Side-chain swaps in a minibinder against a putative HTH-type transcriptional regulator

The target is a putative HTH-type transcriptional regulator from Desulfovibrionaceae, with the sequence MDGTELVMVPLVQARLAAGSGSFESSGEVNGRYAFRNEFLSRRGNPAQMVLMRVAGDSMEPKIENDDTVLIDQSQREPRPGQVYAIGVEDMVYLKMIDTLPGKMLLKSYNPAYPPIEVDIEGDLVHGVRIIGHVVWVGRELP

The starting binder is DYRYFMESYDFDDDEWYEDPYVEVDYSDLEDVKRIYDRLEEEYREYYGDYDDLEDVAIVVRVKDR

Backbone model:
Amino acid sequence: MDGTELVMVPLVQARLAAGSGSFESSGEVNGRYAFRNEFLSRRGNPAQMVLMRVAGDSMEPKIENDDTVLIDQSQREPRPGQVYAIGVEDMVYLKMIDTLPGKMLLKSYNPAYPPIEVDIEGDLVHGVRIIGHVVWVGRELP
Amino acid sequence: DYRYFMESYDFDDDEWYEDPYVEVDYSDLEDVKRIYDRLEEEYREYYGDYDDLEDVAIVVRVKDR
């Protein structure tokens, strides 16, 4: 397999640096994952990708606690039915996004979590921002 | 020989697949490349030499010390 190039993708905490939309750089606290560059490139921009461990059950049963998601931070345009990492203050959450006229509907796959409406015209101001597109989910076997 | 797999979710198929996965303790990049190439070769020999590897996430996790 000539030309195989690896990209080391950092596993980051689900936290944003204070006053910014960037993941905290103080720790590649859980290591790094090697992927083939072509695998990542088919899904987005490898240089803008990070991995994040899922905490909680808001996306169950599709995405479960302790799953690992690959987030491409170069894809921040909301697309209906896609899963995104959403920043709220210094925390990162996973949501599906549906679009309505002048609004986004942030949904959890788990129906126990009600949808959140966000006005996208004028201001995405309530400290809510799209961090990136979830392009892959990995689940370690027991 | 690899003995571990992880499940990978394909959003287009709405299905989970088993993809090659191994964890290693701290290793330099040269070691990671060697381990990765071995894992890919073993998977190809087991599964066939089809181009299906394009969508197989073959993954090596390098743990911190």

All structures and binding outcomes here are computed predictions, with no experimental measurement behind them.

The first design swaps E to S at position 54 and R to Y at position 61, and is a better predicted binder. In a binder loop, S54 replaces a salt bridge to target R42 with a hydrogen bond. On the third strand, R61 lies near the target's like-charged R53. Tyrosine gives up a salt bridge to target E140 but removes that repulsion and extends the packing from target Y33 to L11 and G31, which plausibly helps. Both swaps are carried forward in the current lead.

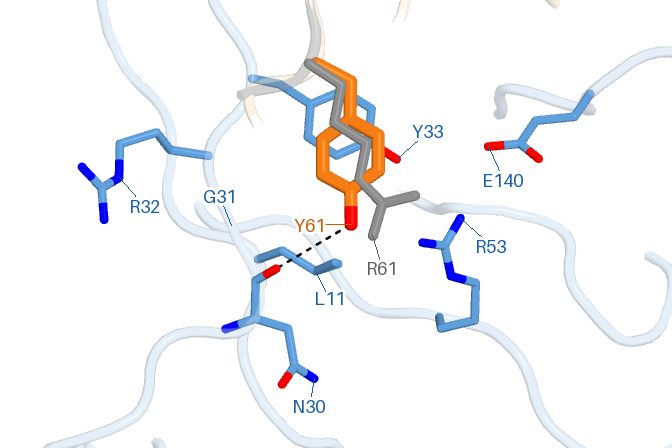
R to Y at position 61 near target L11, Y33 and R53, with the old side chain gray, the new one orange and target residues blue. In every panel, a dashed line is a polar contact in that particular model; the description keeps to bonds found in a majority of the models.

Swapping Y to M at position 21 and S to E at position 54 is expected to hurt. On the second strand, methionine touches target E140 but cannot keep the tyrosine's hydrogen bond. E54 regains the salt bridge to target R42, yet also approaches the negative E38. Either change could be responsible.

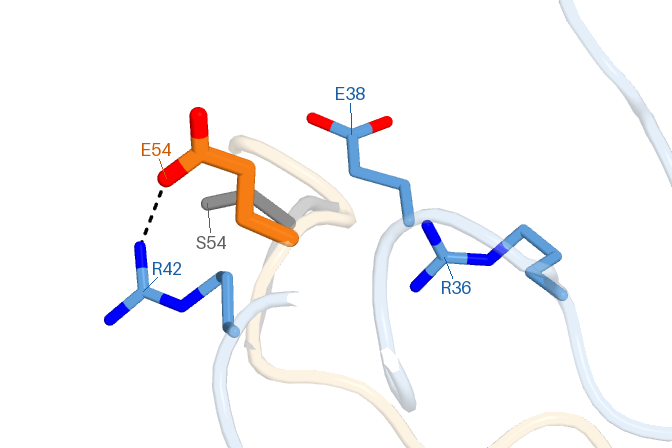
S to E at position 54, beside target R36, E38 and R42.

With K to E at position 33 and Y to F at position 36, both in the binder's helix, predicted binding is about unchanged. E33 keeps contact with target L6 but loses T4. F36 forfeits a hydrogen bond to the backbone of target R36 while still packing against L6, F35 and R36, so the ring seems more important than its hydroxyl. The current lead stands.

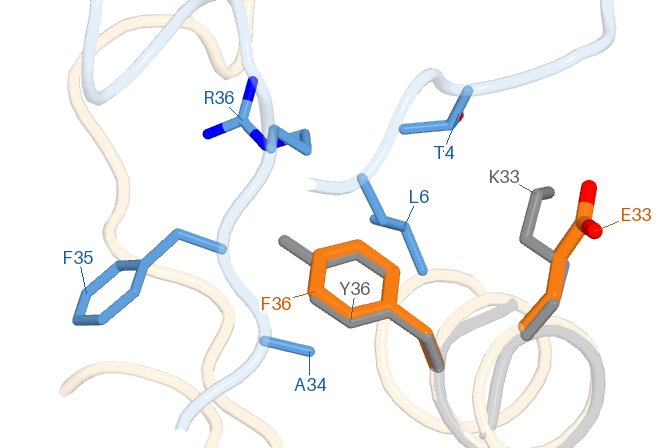
Y to F at position 36 and K to E at position 33, with target T4, L6, F35 and R36.

The next design swaps Y to E at position 61 and D to E at position 64, and is predicted to bind far more weakly. E61 hydrogen bonds to target Y33, but abandons L11 and G31 and brings negative charge near E140. In the terminal loop, E64 loses the aspartate's packing on target V29 to G31 and its salt bridge to R32. Together the swaps appear to loosen this end of the interface.

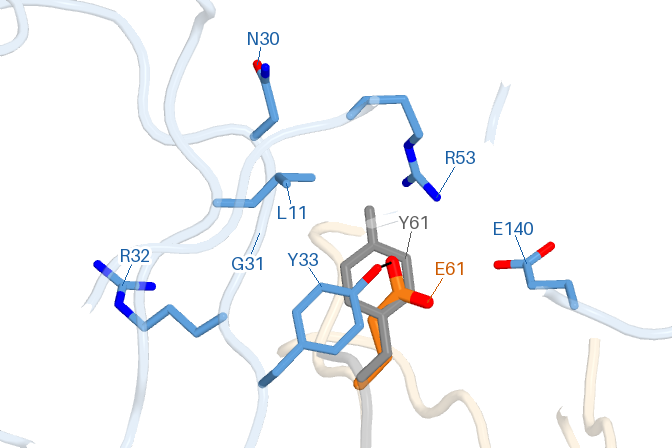
Y to E at position 61, among target L11, Y33, R53 and E140.

When F goes to Y at position 5 and E to L at position 7, the modelled interface improves. Both sit on the first strand. Y5 rests against target L141, which phenylalanine only grazes. L7 keeps the backbone hydrogen bond to target R139 and the contact with L141, and now packs against R139 too. Fuller nonpolar contact is a likely reason, though the swaps' shares are unknown. This design becomes the current lead.

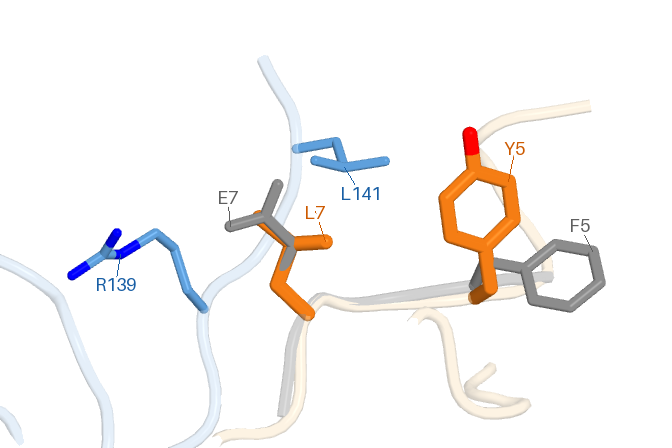
E to L at position 7 and F to Y at position 5, against target R139 and L141.

Changing M to Q at position 6 and L to D at position 29 is predicted to be harmless. Glutamine only brushes target W136 and G138 to E140, where methionine packs, and binder Y21 loses its hold on E140. In the helix, D29 gains a salt bridge to target R32, which may compensate. Neither swap is kept.

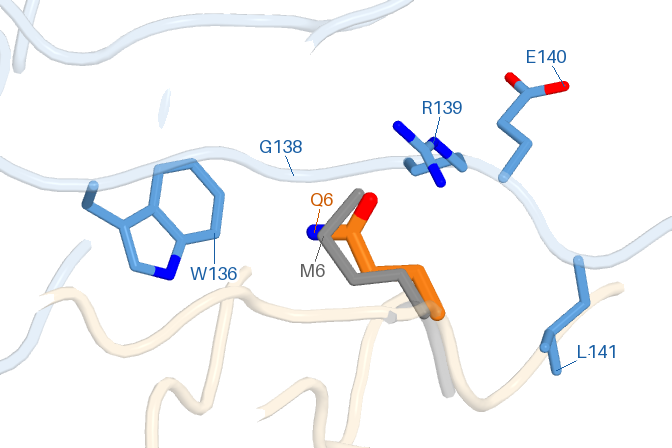
M to Q at position 6, over target W136 and G138 to L141.

Two loop swaps, D to Y at position 12 and L to I at position 53, give a poorer predicted binder. Y12 reaches target R43 and H133, where aspartate has no stable partner. I53 keeps the backbone hydrogen bond to target R36 and adds packing there. These added contacts do not explain the decline.

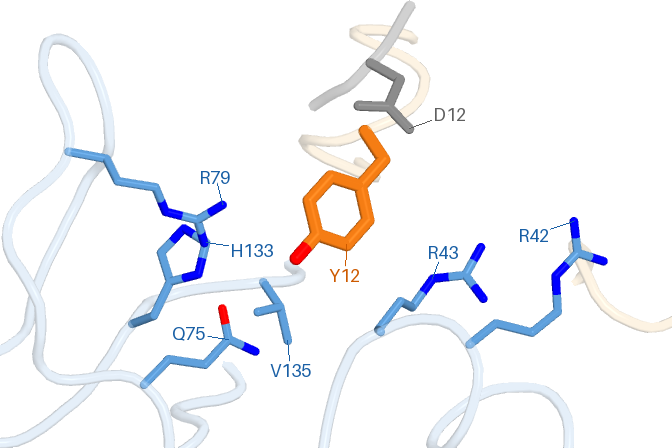
D to Y at position 12, with target R43 and H133 among the surrounding residues.

With E to L at position 40 and A to V at position 57, the modelled interface deteriorates sharply. Helix residue E40 only skims target T4, and leucine finds no lasting contact. Loop residue A57 lies against target F39 and W136, whereas valine reaches only F39. A branched side chain may fit poorly between these rings, although the helix swap could also contribute.

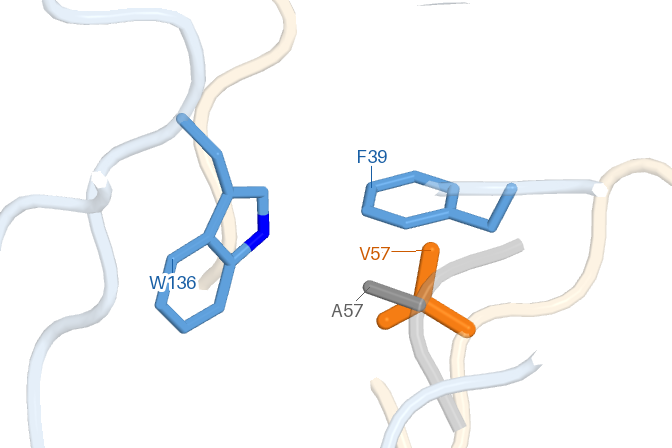
A to V at position 57, beside target F39 and W136.

Combining M to Q at position 6 with D to Y at position 12 leaves predicted binding much the same, and the current lead stays. Q6 again sits loosely by target W136, and Y12 this time has no stable contact. Tolerance of Y12 here hints that isoleucine at 53 caused the earlier decline, though the tyrosine sits differently in the two models.

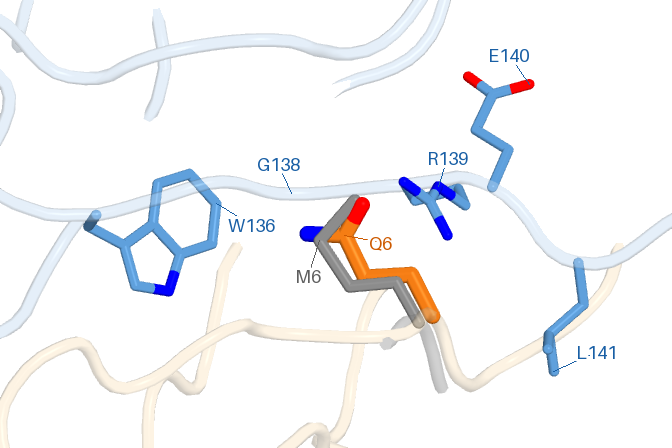
M to Q at position 6, near target W136, R139 and E140.

A design with F to R at position 11 and D to E at position 14 is a far poorer predicted binder. From the loop between the first two strands, F11 covers target V134, V135, W136 and V137. Arginine leaves this hydrophobic patch and hydrogen bonds to target Q82 and H133, probably a poor exchange. E14 loses the salt bridge to target K62, and binder Y9 lets go of that lysine too.

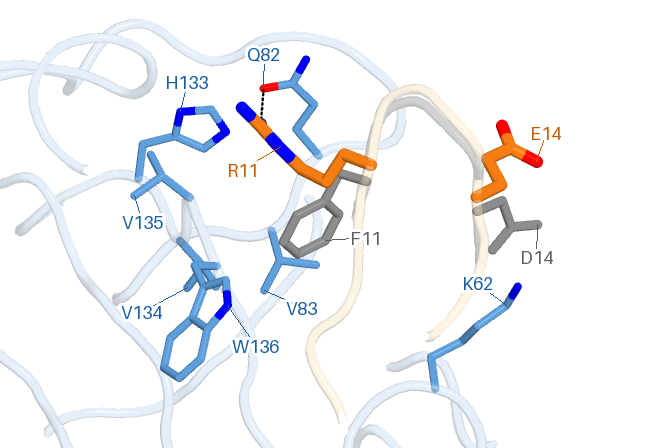
F to R at position 11 and D to E at position 14, with target K62, Q82 and H133 to W136.

Swapping Y to T at position 2 and L to E at position 7 is predicted to be harmful. Near the binder's N terminus, threonine drops the tyrosine's contact with target L141. E7 retains the backbone hydrogen bond to target R139 but no longer packs against it, and forms no salt bridge in return. Both swaps thin the packing on the target's tail.

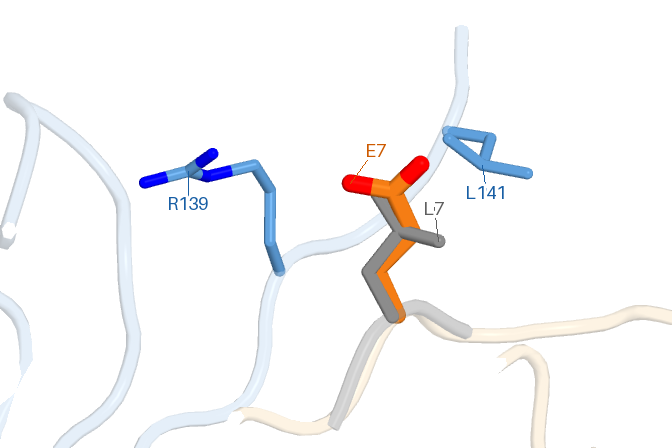
L to E at position 7, beside target R139 and L141.

With L to T at position 53 and S to D at position 54, the binder is predicted to bind more weakly. T53 loses the backbone hydrogen bond to target R36. D54, like glutamate before it, pairs with target R42 but comes close to E38, so repulsion may offset the attraction. Binder S8 also loses its hydrogen bond to target W136.

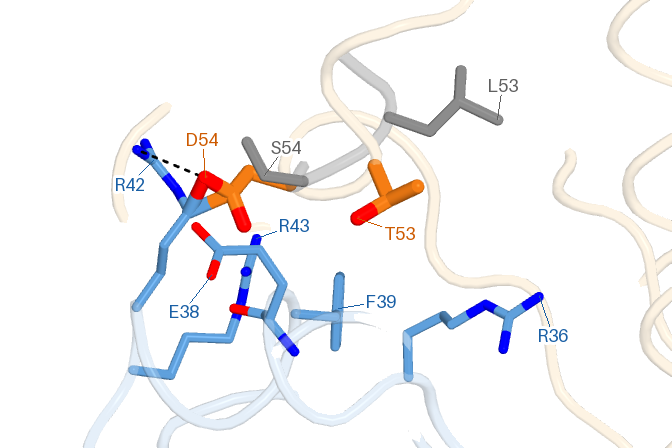
S to D at position 54 and L to T at position 53, near target R36, E38 and R42.

Changing S to I at position 8 and W to Q at position 16 is expected to hurt severely. In the current lead, S8 hydrogen bonds to target W136, while W16, on the second strand, packs against V137 and R139. Isoleucine lacks the hydroxyl and glutamine lacks the broad ring. The variant cannot be placed reliably on the target, so its contacts are unknown.

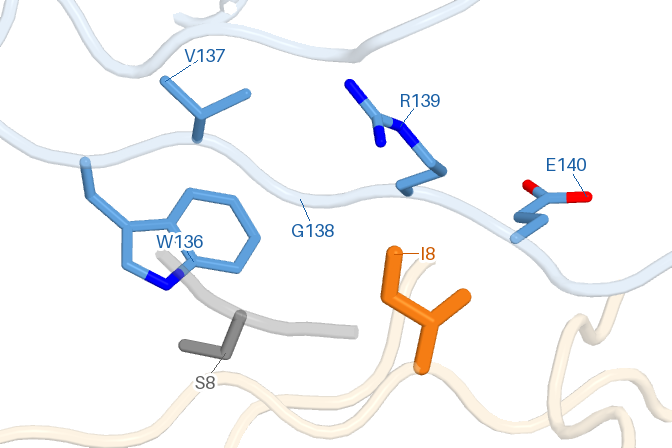
S to I at position 8 near target W136 to E140, with the variant laid onto the earlier design's pose.

Swapping Y to W at position 5 and S to K at position 54 yields a poorer predicted binder. Despite its size, tryptophan makes only glancing contact with target L141. K54 gains a backbone hydrogen bond to target R36 but puts positive charge beside R42. Looser packing and repulsion are both plausible causes.

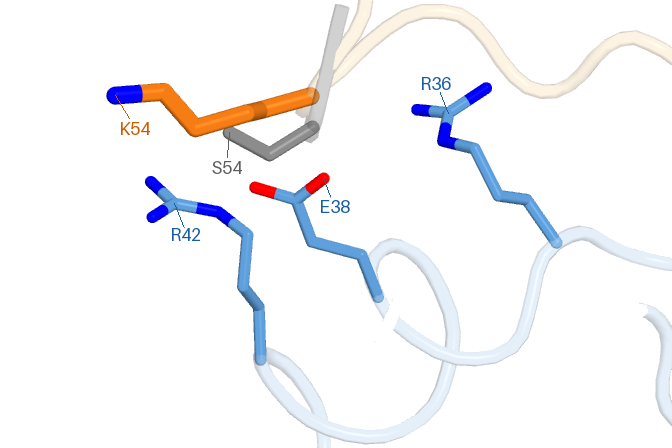
S to K at position 54, beside target R36, E38 and R42.

The design with F to W at position 11 and A to L at position 57 is predicted to bind much more weakly. W11 only grazes the target's V134 to V137 patch. L57 adds target F35 to its contacts with F39 and W136, but nearby binder D55 loses its salt bridge to R42. Either larger side chain may disturb a close fit.

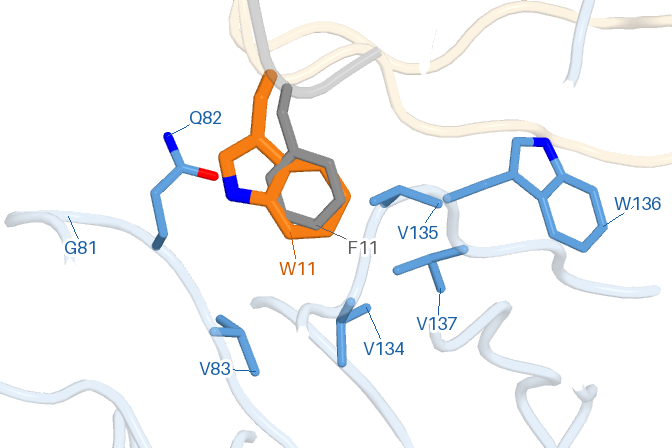
F to W at position 11, by target V83 and V134 to V137.

Swapping Y to S at position 2 and D to E at position 14 is predicted to be harmless, although contact with target L141 and the salt bridge to K62 are respectively lost. Neither swap is kept. Since both contacts seem dispensable, the earlier declines involving these positions more likely stem from glutamate at 7 and arginine at 11.

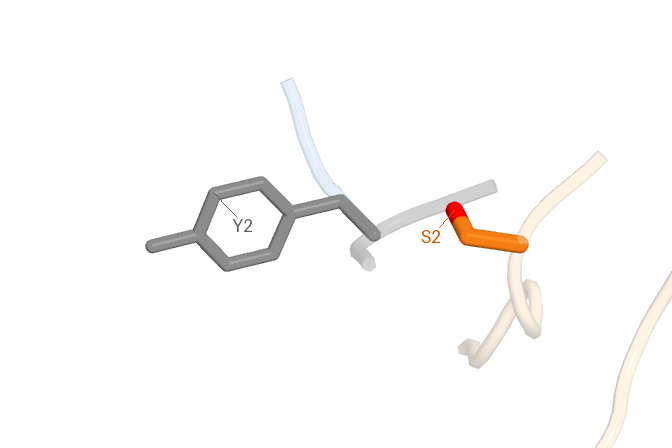
Y to S at position 2, with the old binder laid onto the new pose and no target residue close enough to draw.

The best design overall carries Y5, L7, S54 and Y61. It is a far better predicted binder than the start, with a confidently modelled interface, and its sequence is DYRYYMLSYDFDDDEWYEDPYVEVDYSDLEDVKRIYDRLEEEYREYYGDYDDLSDVAIVVYVKDR

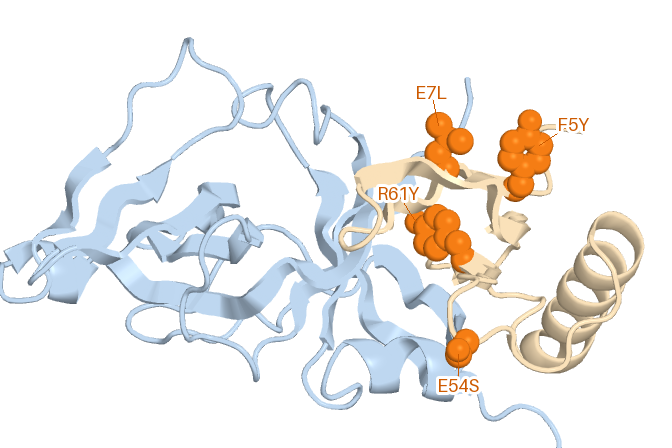
The final complex, with the target pale blue, the binder pale orange and side chains that differ from the start as orange spheres.

The predictions favor a binder that pairs its backbone with two target strands: positions 7 and 9 with R139 and V137, and positions 60 and 62 with A34 and R32. Around this frame they favor phenylalanine at 11 on the target's V134 to V137 patch, tyrosine at 5 and leucine at 7 against L141, and tyrosine at 61 against L11 and Y33. Binder S8 and W16 are best retained beside target W136 and V137, as is a small alanine at 57 against F39 and W136. In the same loop, the favored arrangement is leucine at 53 and a neutral serine at 54, with D55 pairing with target R42 and R43.

Binder positions 2, 6, 12, 14, 29 and 33 appear more forgiving, and 36 accepts either tyrosine or phenylalanine. Although swaps made in pairs leave individual effects uncertain, the predictions argue against charge at 11, 54 or 61, glutamate at 7, branching next to the backbone at 53, and extra bulk at 5, 8, 11 or 57.